# A nanobody against the tryptophan loop of PqqD

A tryptophan sits in a short loop between two helices of the target, coenzyme PQQ synthesis protein D (PqqD) from Fluviicoccus. Beside it runs a helix that mixes acidic side chains with a cysteine and a leucine.

Target sequence: MTARERLATRDWFPDPAVLQRLAVSETGFIFDPVSGQSFSTGETGVAVLKLARNLAWLDEVIDCLTGEYDAPRGQIERDLQDFAARLKELIK

Starting nanobody (VHH): EVQLVESGGGLVQAGESLRLSCAASGSTSGIDWRGWYRQPPGKQREGVAAISRSDSTNYAESVKGRFAISKANAKNTVYLQMNSLRPEDTAVYYCKVVRRLEVYWGQGTQVTVSS

Predicted complex (target, then binder):
């Protein structure tokens, strides 16, 4: 069934324009030049940010992660939603 | 690593149809998602349609029922059939593929819909 394909990335993450403005280092340092906020994330978080700001739908992001990381899909979805929620708190 | 060649754009009248094609070449094994984005004049790039390796599809609400995405795996090609075109569909259309956490973009093809 295709219900999952209807979830846009912005249903969980900030708008793509907000994500695109973030300075993302390969070492996991993230800086928002508009709000002045910064934070750190690991290798997976960097990959998530790069996908989320370029992909319009969550199932695209989730499928890419399940292809590259050795974790159950349900865990990836849960961690992704948690990451997105935390990101929204940091860069309102 | 992945090269994308778009074709099929052009100038059409409102209500007409166009079919966009995007052929991928290079390191094409491992492509998870293929799709189309567009950037209307003076606006942000937005998602139009996407199709997965397993034929799952996503569409923007503004194009549902009018546009259809499909692919030909043997040709490494994704298509966008655009029916009932409106002036609001005027944009540069970009092909996108996602391979191994990397996103690749085409150069874009102009679609102009006159009223």
């Amino acid at each position: 069934m295709t219900a999952r394909e209807r979830l846009a990335t912005r249903d969980w993450f900030p708008d793509p324009a907000v994500l695109q403005r973030l300075a993302v280092s390969e070492t996991g340092f993230i800086f928002d030049p508009v709000s002045g906020q910064s934070f750190s994330t690991g290798e997976t978080g960097v990959a998530v940010l790069k996908l989320a700001r370029n992909l319009a739908w969550l199932d695209e992001v989730i499928d890419c992660l399940t292809g590259e990381y050795d974790a159950p899909r349900g865990q990836i979805e849960r961690d992704l939603q948690d990451f997105a929620a935390r990101l929204k708190e940091l860069i309102k | 690593e992945v090269q994308l060649v778009e074709s099929g754009g052009g100038l059409v009248q409102a209500g007409e149809s166009l079919r966009l094609s995007c052929a991928a070449s290079g390191s094409t094994s491992g492509i998870d998602w293929r799709g189309w984005y567009r950037q209307p004049p003076g606006k942000q790039r937005e998602g139009v349609a996407a199709i997965s390796r397993s034929d799952s599809t996503n569409y923007a609400e503004s194009v549902k029922g009018r546009f259809a995405i499909s692919k030909a795996n043997a040709k490494n090609t994704v298509y966008l059939q655009m029916n009932s075109l409106r002036p609001e569909d005027t944009a540069v259309y970009y092909c996108k593929v996602v391979r191994r956490l990397e996103v690749y973009w085409g150069q874009g093809t102009q679609v102009t819909v006159s009223s």

Every structure and binding effect described here is computed, and none is measured in a laboratory. Numbering is sequential along each chain and follows no antibody scheme. Each round mutates the running best, initially the starting nanobody.

## The acidic helix and its nonpolar neighbours

Round 1. Predicted affinity following p.Trp33Lys turns out far lower. The binder's Trp33, in CDR1, lies against target Asp59, Glu60 and Asp63 and hydrogen-bonds to Asp63. Lysine looks suited to these acids, yet the variant cannot be placed reliably on the target. Positive charge apparently does not make up for the lost packing surface.

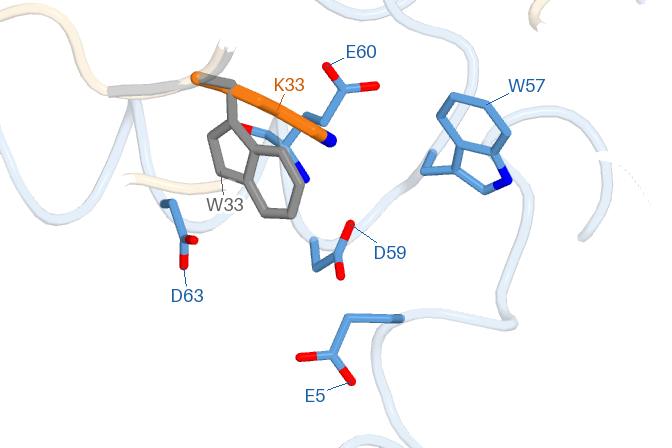
Close-up of p.Trp33Lys overlaid on the earlier pose near target Asp59, Glu60 and Asp63, with the old side chain gray, the new one orange and target residues blue. Dashes in these pictures mark polar contacts in a single prediction; the discussion ignores those that don't recur across predictions.

Round 2. The p.Ser56Glu/p.Arg100Lys/p.Leu101Val variant's modelled affinity decreases. In CDR2, Glu56 brings a negative charge close to target Asp63, where serine had no lasting contact. In CDR3, Lys100 still rests on target Glu68, while Val101 gives up leucine's contacts with target Cys64 and Tyr69 and picks up Leu51. Repulsion and altered packing are both plausible causes.

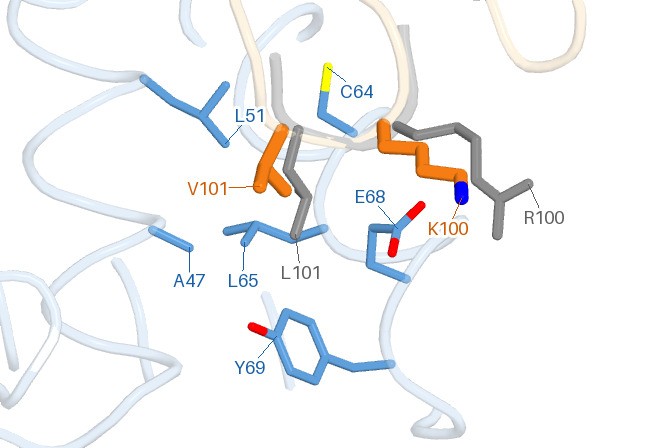
Close-up of p.Leu101Val and p.Arg100Lys with target Leu51, Cys64, Glu68 and Tyr69.

Round 3. Given p.Ser52Leu, the variant is expected to fall short of the running best. Ser52, in CDR2, has no stable partner, whereas leucine presses against target Asp59, Glu60 and Asp63. The binder's Trp33 loses its contacts with Asp59 and Asp63, hydrogen bond included. Leucine probably crowds the tryptophan while offering the acids no polar partner.

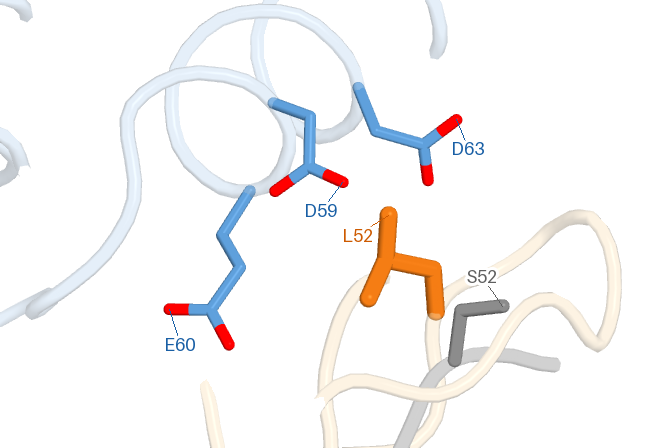
Close-up of p.Ser52Leu with target Asp59, Glu60 and Asp63.

Round 4. Variant p.Leu101Gly, modelled against the target: a large loss in affinity. Glycine removes the side chain that nestles among target Cys64, Glu68 and Tyr69, and no dependable binding arrangement emerges. The leucine seems to anchor CDR3, though glycine may also loosen the loop.

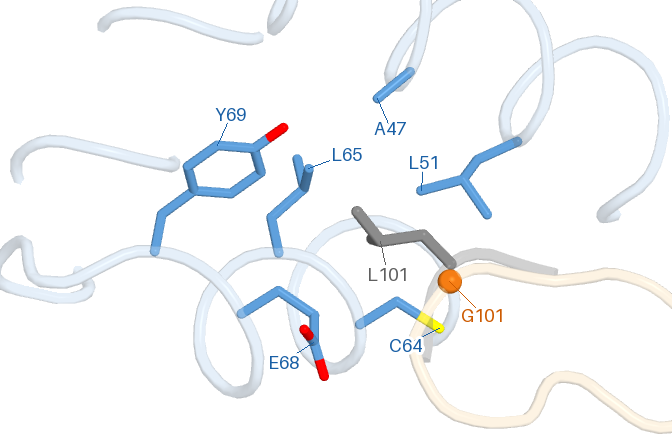
Close-up of p.Leu101Gly overlaid on the earlier pose near target Cys64, Glu68 and Tyr69.

## Around target Trp57 and Asp59

Round 5. Mutation: p.Asn58Lys | predicted binding: improved relative to the running best. Asn58, in CDR2, touches target Trp57 and hydrogen-bonds to Asp59. Lysine keeps the Trp57 contact, forms a salt bridge with Asp59 and reaches the backbone of target Glu5 with a hydrogen bond. A long chain with a positive tip likely suits this pairing of ring and acid. The variant becomes the running best.

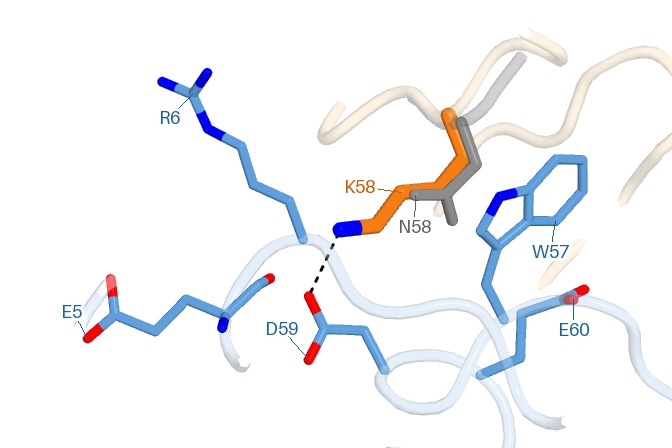
Close-up of p.Asn58Lys with target Glu5, Trp57 and Asp59.

Round 6. Computed affinity following p.Tyr59Trp turns out about the same. Both aromatic side chains only graze target Trp57 from CDR2, so the larger ring appears to add nothing. Tyr59 stays.

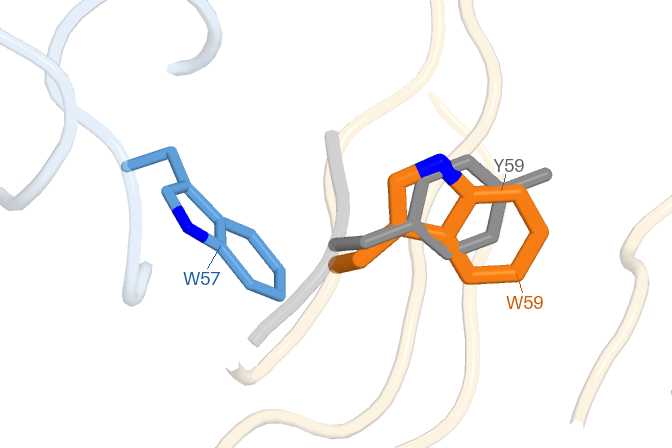
Close-up of p.Tyr59Trp with target Trp57.

Round 7. The p.Lys58Asp variant's predicted affinity drops sharply. Aspartate cannot supply lysine's salt bridge to target Asp59 or donate its hydrogen bond to the Glu5 backbone. The complex is too uncertain to show new contacts, but repulsion from Asp59 is a reasonable inference.

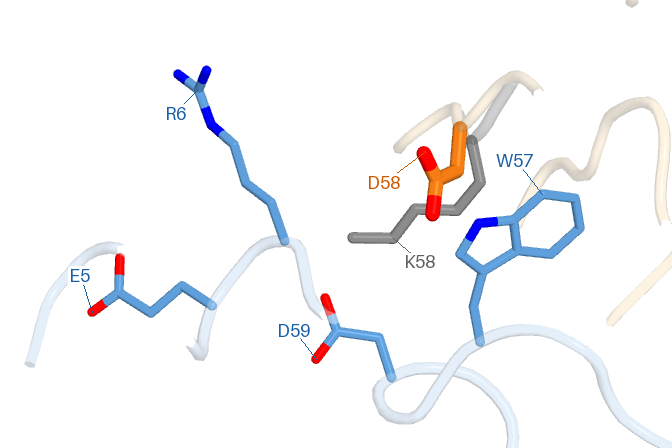
Close-up of p.Lys58Asp overlaid on the earlier pose near target Glu5, Trp57 and Asp59.

## Around target Cys64 and Glu68

Round 8. Given p.Asp32His, the variant is expected to surpass the running best. Asp32, in CDR1, touches only target Cys64. Histidine keeps that contact, adds Gly67 and hydrogen-bonds to Glu68, which also gains a salt bridge from the binder's Arg100. Trading a negative charge for a ring that can donate a hydrogen bond probably suits this acidic surface. His32 joins Lys58 in the running best.

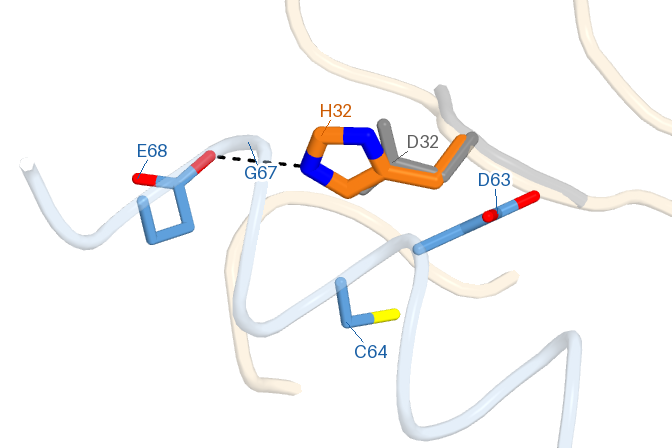
Close-up of p.Asp32His with target Cys64, Gly67 and Glu68.

Round 9. Variant p.Lys96His/p.Val98His/p.Leu101Glu, modelled against the target: a large loss in affinity. All three mutations lie in CDR3. His96 replaces a salt bridge to target Glu60 with a hydrogen bond, and His98 puts a polar ring where valine met target Leu55 and Cys64. Glu101 leaves target Cys64 and Tyr69 but remains beside the acidic Glu68. The binder's His32 also loses its bond to Glu68. Greater polarity at a partly nonpolar patch may be responsible, but no single mutation can be blamed.

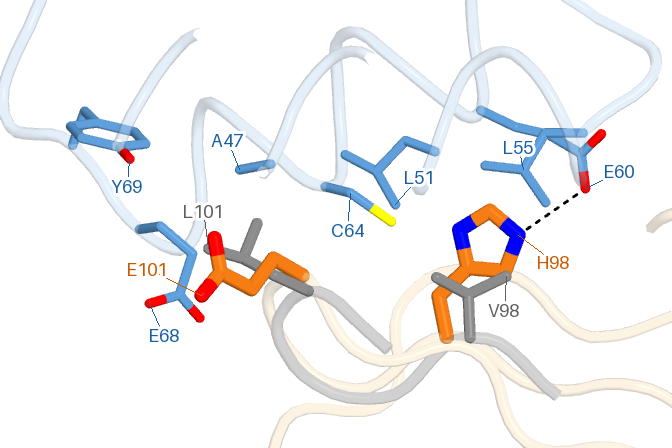
Close-up of p.Leu101Glu and p.Val98His with target Leu55, Cys64, Glu68 and Tyr69.

## The edges of the site, from Trp57 to Glu68

Round 10. Mutation: p.His32Asp/p.Lys58Asn/p.Arg100His | predicted binding: greatly weakened relative to the running best. The first two mutations restore starting residues. Asp32 sits near the like charge of target Asp63, while Asn58 and His100 make hydrogen bonds in place of salt bridges to target Asp59 and Glu68. New contacts with target Arg6 evidently do not compensate.

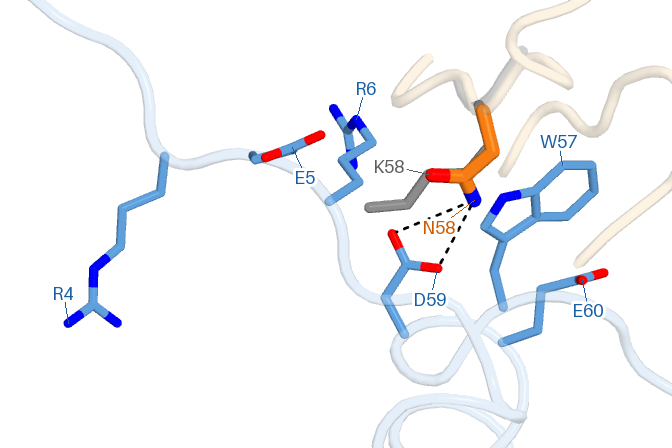
Close-up of p.Lys58Asn with target Glu5, Arg6, Trp57 and Asp59.

Round 11. Computed affinity following p.Tyr59Ala turns out essentially unchanged. Alanine brushes target Trp57 as lightly as tyrosine does. With both larger and smaller residues tolerated, this side chain seems to contribute little. Tyr59 again stays.

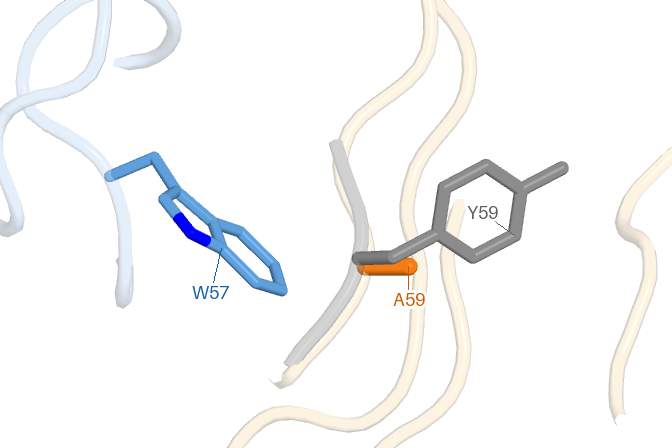
Close-up of p.Tyr59Ala with target Trp57.

Round 12. The p.Arg100His variant's predicted affinity is roughly maintained. Histidine still lies against target Glu68, with a hydrogen bond replacing the salt bridge. This suggests that the two reversions account for most of the loss in round 10. Arg100 is kept.

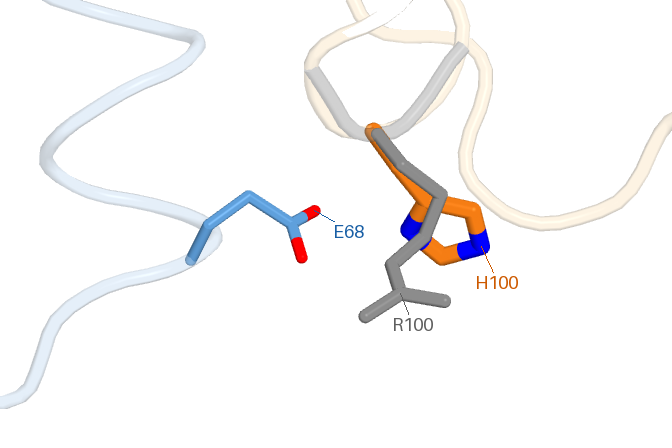
Close-up of p.Arg100His with target Glu68.

## Target Glu60, Asp63 and the flanking acids

Round 13. Given p.Trp33Val/p.Ser52Asn/p.Lys96Ala, the variant is expected to surpass the running best. Val33 packs against target Glu60 and Cys64 and gives up tryptophan's hydrogen bond to Asp63. Asn52 now bonds to that aspartate, which serine only skimmed. Ala96 loses lysine's contact with target Leu55 and salt bridge to Glu60. Elsewhere, the binder's His32, Ala50 and Leu101 gain contacts with target Glu68, Glu60 and Ala47, respectively. Smaller side chains may let the surfaces settle closer, though the credit cannot be divided. All three mutations are carried forward.

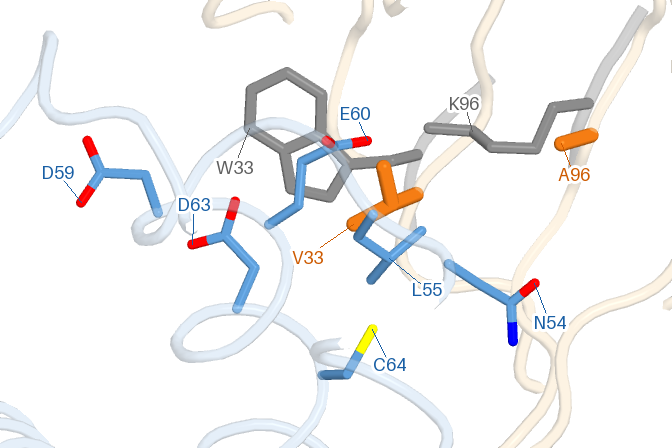
Close-up of p.Trp33Val and p.Lys96Ala with target Leu55, Glu60, Asp63 and Cys64.

Round 14. Variant p.Val33Trp/p.Lys58Tyr/p.Arg100His, modelled against the target: a loss in affinity. Trp33 regains its hydrogen bond to target Asp63, and the binder's Asn52 loses its own, suggesting that the two compete. Tyr58 hydrogen-bonds to target Arg6 and Asp59 but forfeits the salt bridge and the Glu5 backbone bond. His100 bonds to target Glu68 as it did harmlessly in round 12, so positions 33 and 58 are the likelier causes.

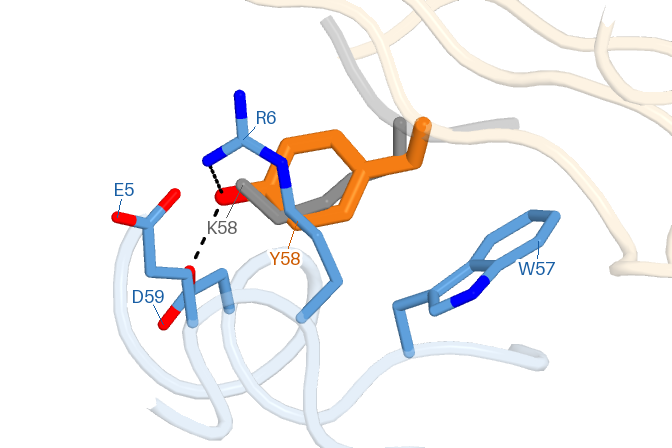
Close-up of p.Lys58Tyr with target Glu5, Arg6, Trp57 and Asp59.

Round 15. Mutation: p.Arg100Lys | predicted binding: about unchanged relative to the running best. Lysine touches target Glu68 without arginine's salt bridge, again implying that the bridge is dispensable. In hindsight, this points to the other two mutations in round 2. Arg100 remains.

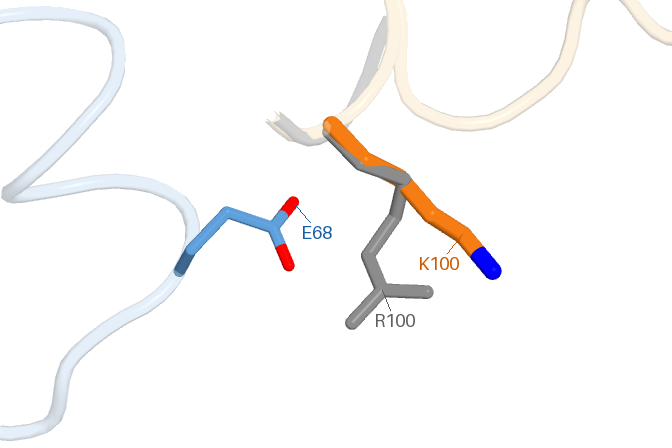
Close-up of p.Arg100Lys with target Glu68.

Round 16. Predicted affinity following p.Asn52Gln turns out lower. One carbon longer, glutamine hydrogen-bonds to target Asp59 and its backbone instead of Asp63. The binder's Val33 loses contact with target Cys64, and framework Tyr37 loses a hydrogen bond to target Glu60. The extra length probably disturbs the neighbouring fit.

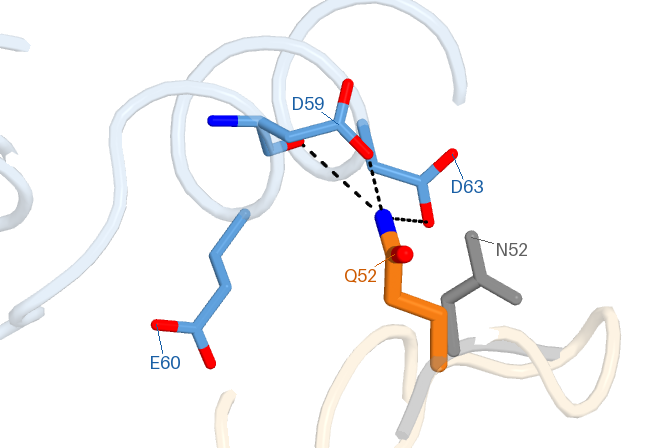
Close-up of p.Asn52Gln with target Asp59, Glu60 and Asp63.

## The whole interface

The best design overall comes from round 13 and carries p.Asp32His/p.Trp33Val/p.Ser52Asn/p.Asn58Lys/p.Lys96Ala. It is predicted to bind far better than the starting nanobody, with a confidently modelled interface.

Final sequence: EVQLVESGGGLVQAGESLRLSCAASGSTSGIHVRGWYRQPPGKQREGVAAINRSDSTKYAESVKGRFAISKANAKNTVYLQMNSLRPEDTAVYYCAVVRRLEVYWGQGTQVTVSS

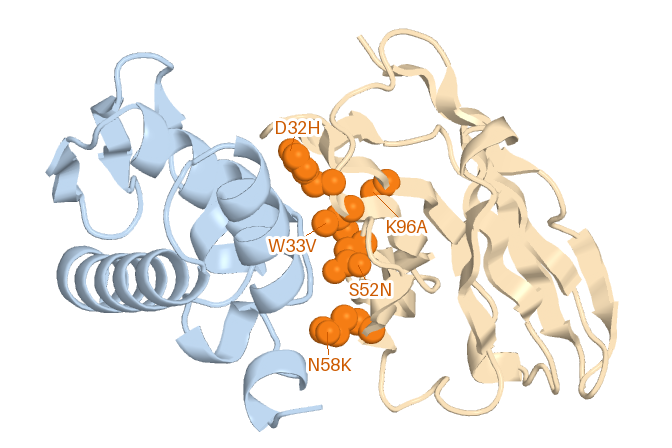
The final complex, with the target pale blue, the binder pale orange and side chains that differ from the start as orange spheres.

The predictions favor a binder that offers hydrogen-bond donors to the target's acids and nonpolar side chains to the surface between them. Binder position 58 does best with a long, positive lysine spanning target Trp57 and Asp59, and position 32 with histidine facing Glu68. Leu101 appears to anchor CDR3 against target Ala47, Cys64, Leu65 and Tyr69, supported by Val98 on Leu55 and Cys64. Compact Val33, short polar Asn52 and small Ala96 are favored as a set around target Glu60 and Asp63. Framework Tyr37 and Trp105 hydrogen-bond to the target's Ala56 backbone and Asn54, though neither is varied here. Binder positions 59 and 100 tolerate the substitutions tried.

The predictions argue against acidic residues facing this acidic surface, against leucine or glutamine at binder position 52, and against removing the side chain at 101. Positive charge helps only where it fits: lysine is favored at binder position 58 and strongly disfavored at 33.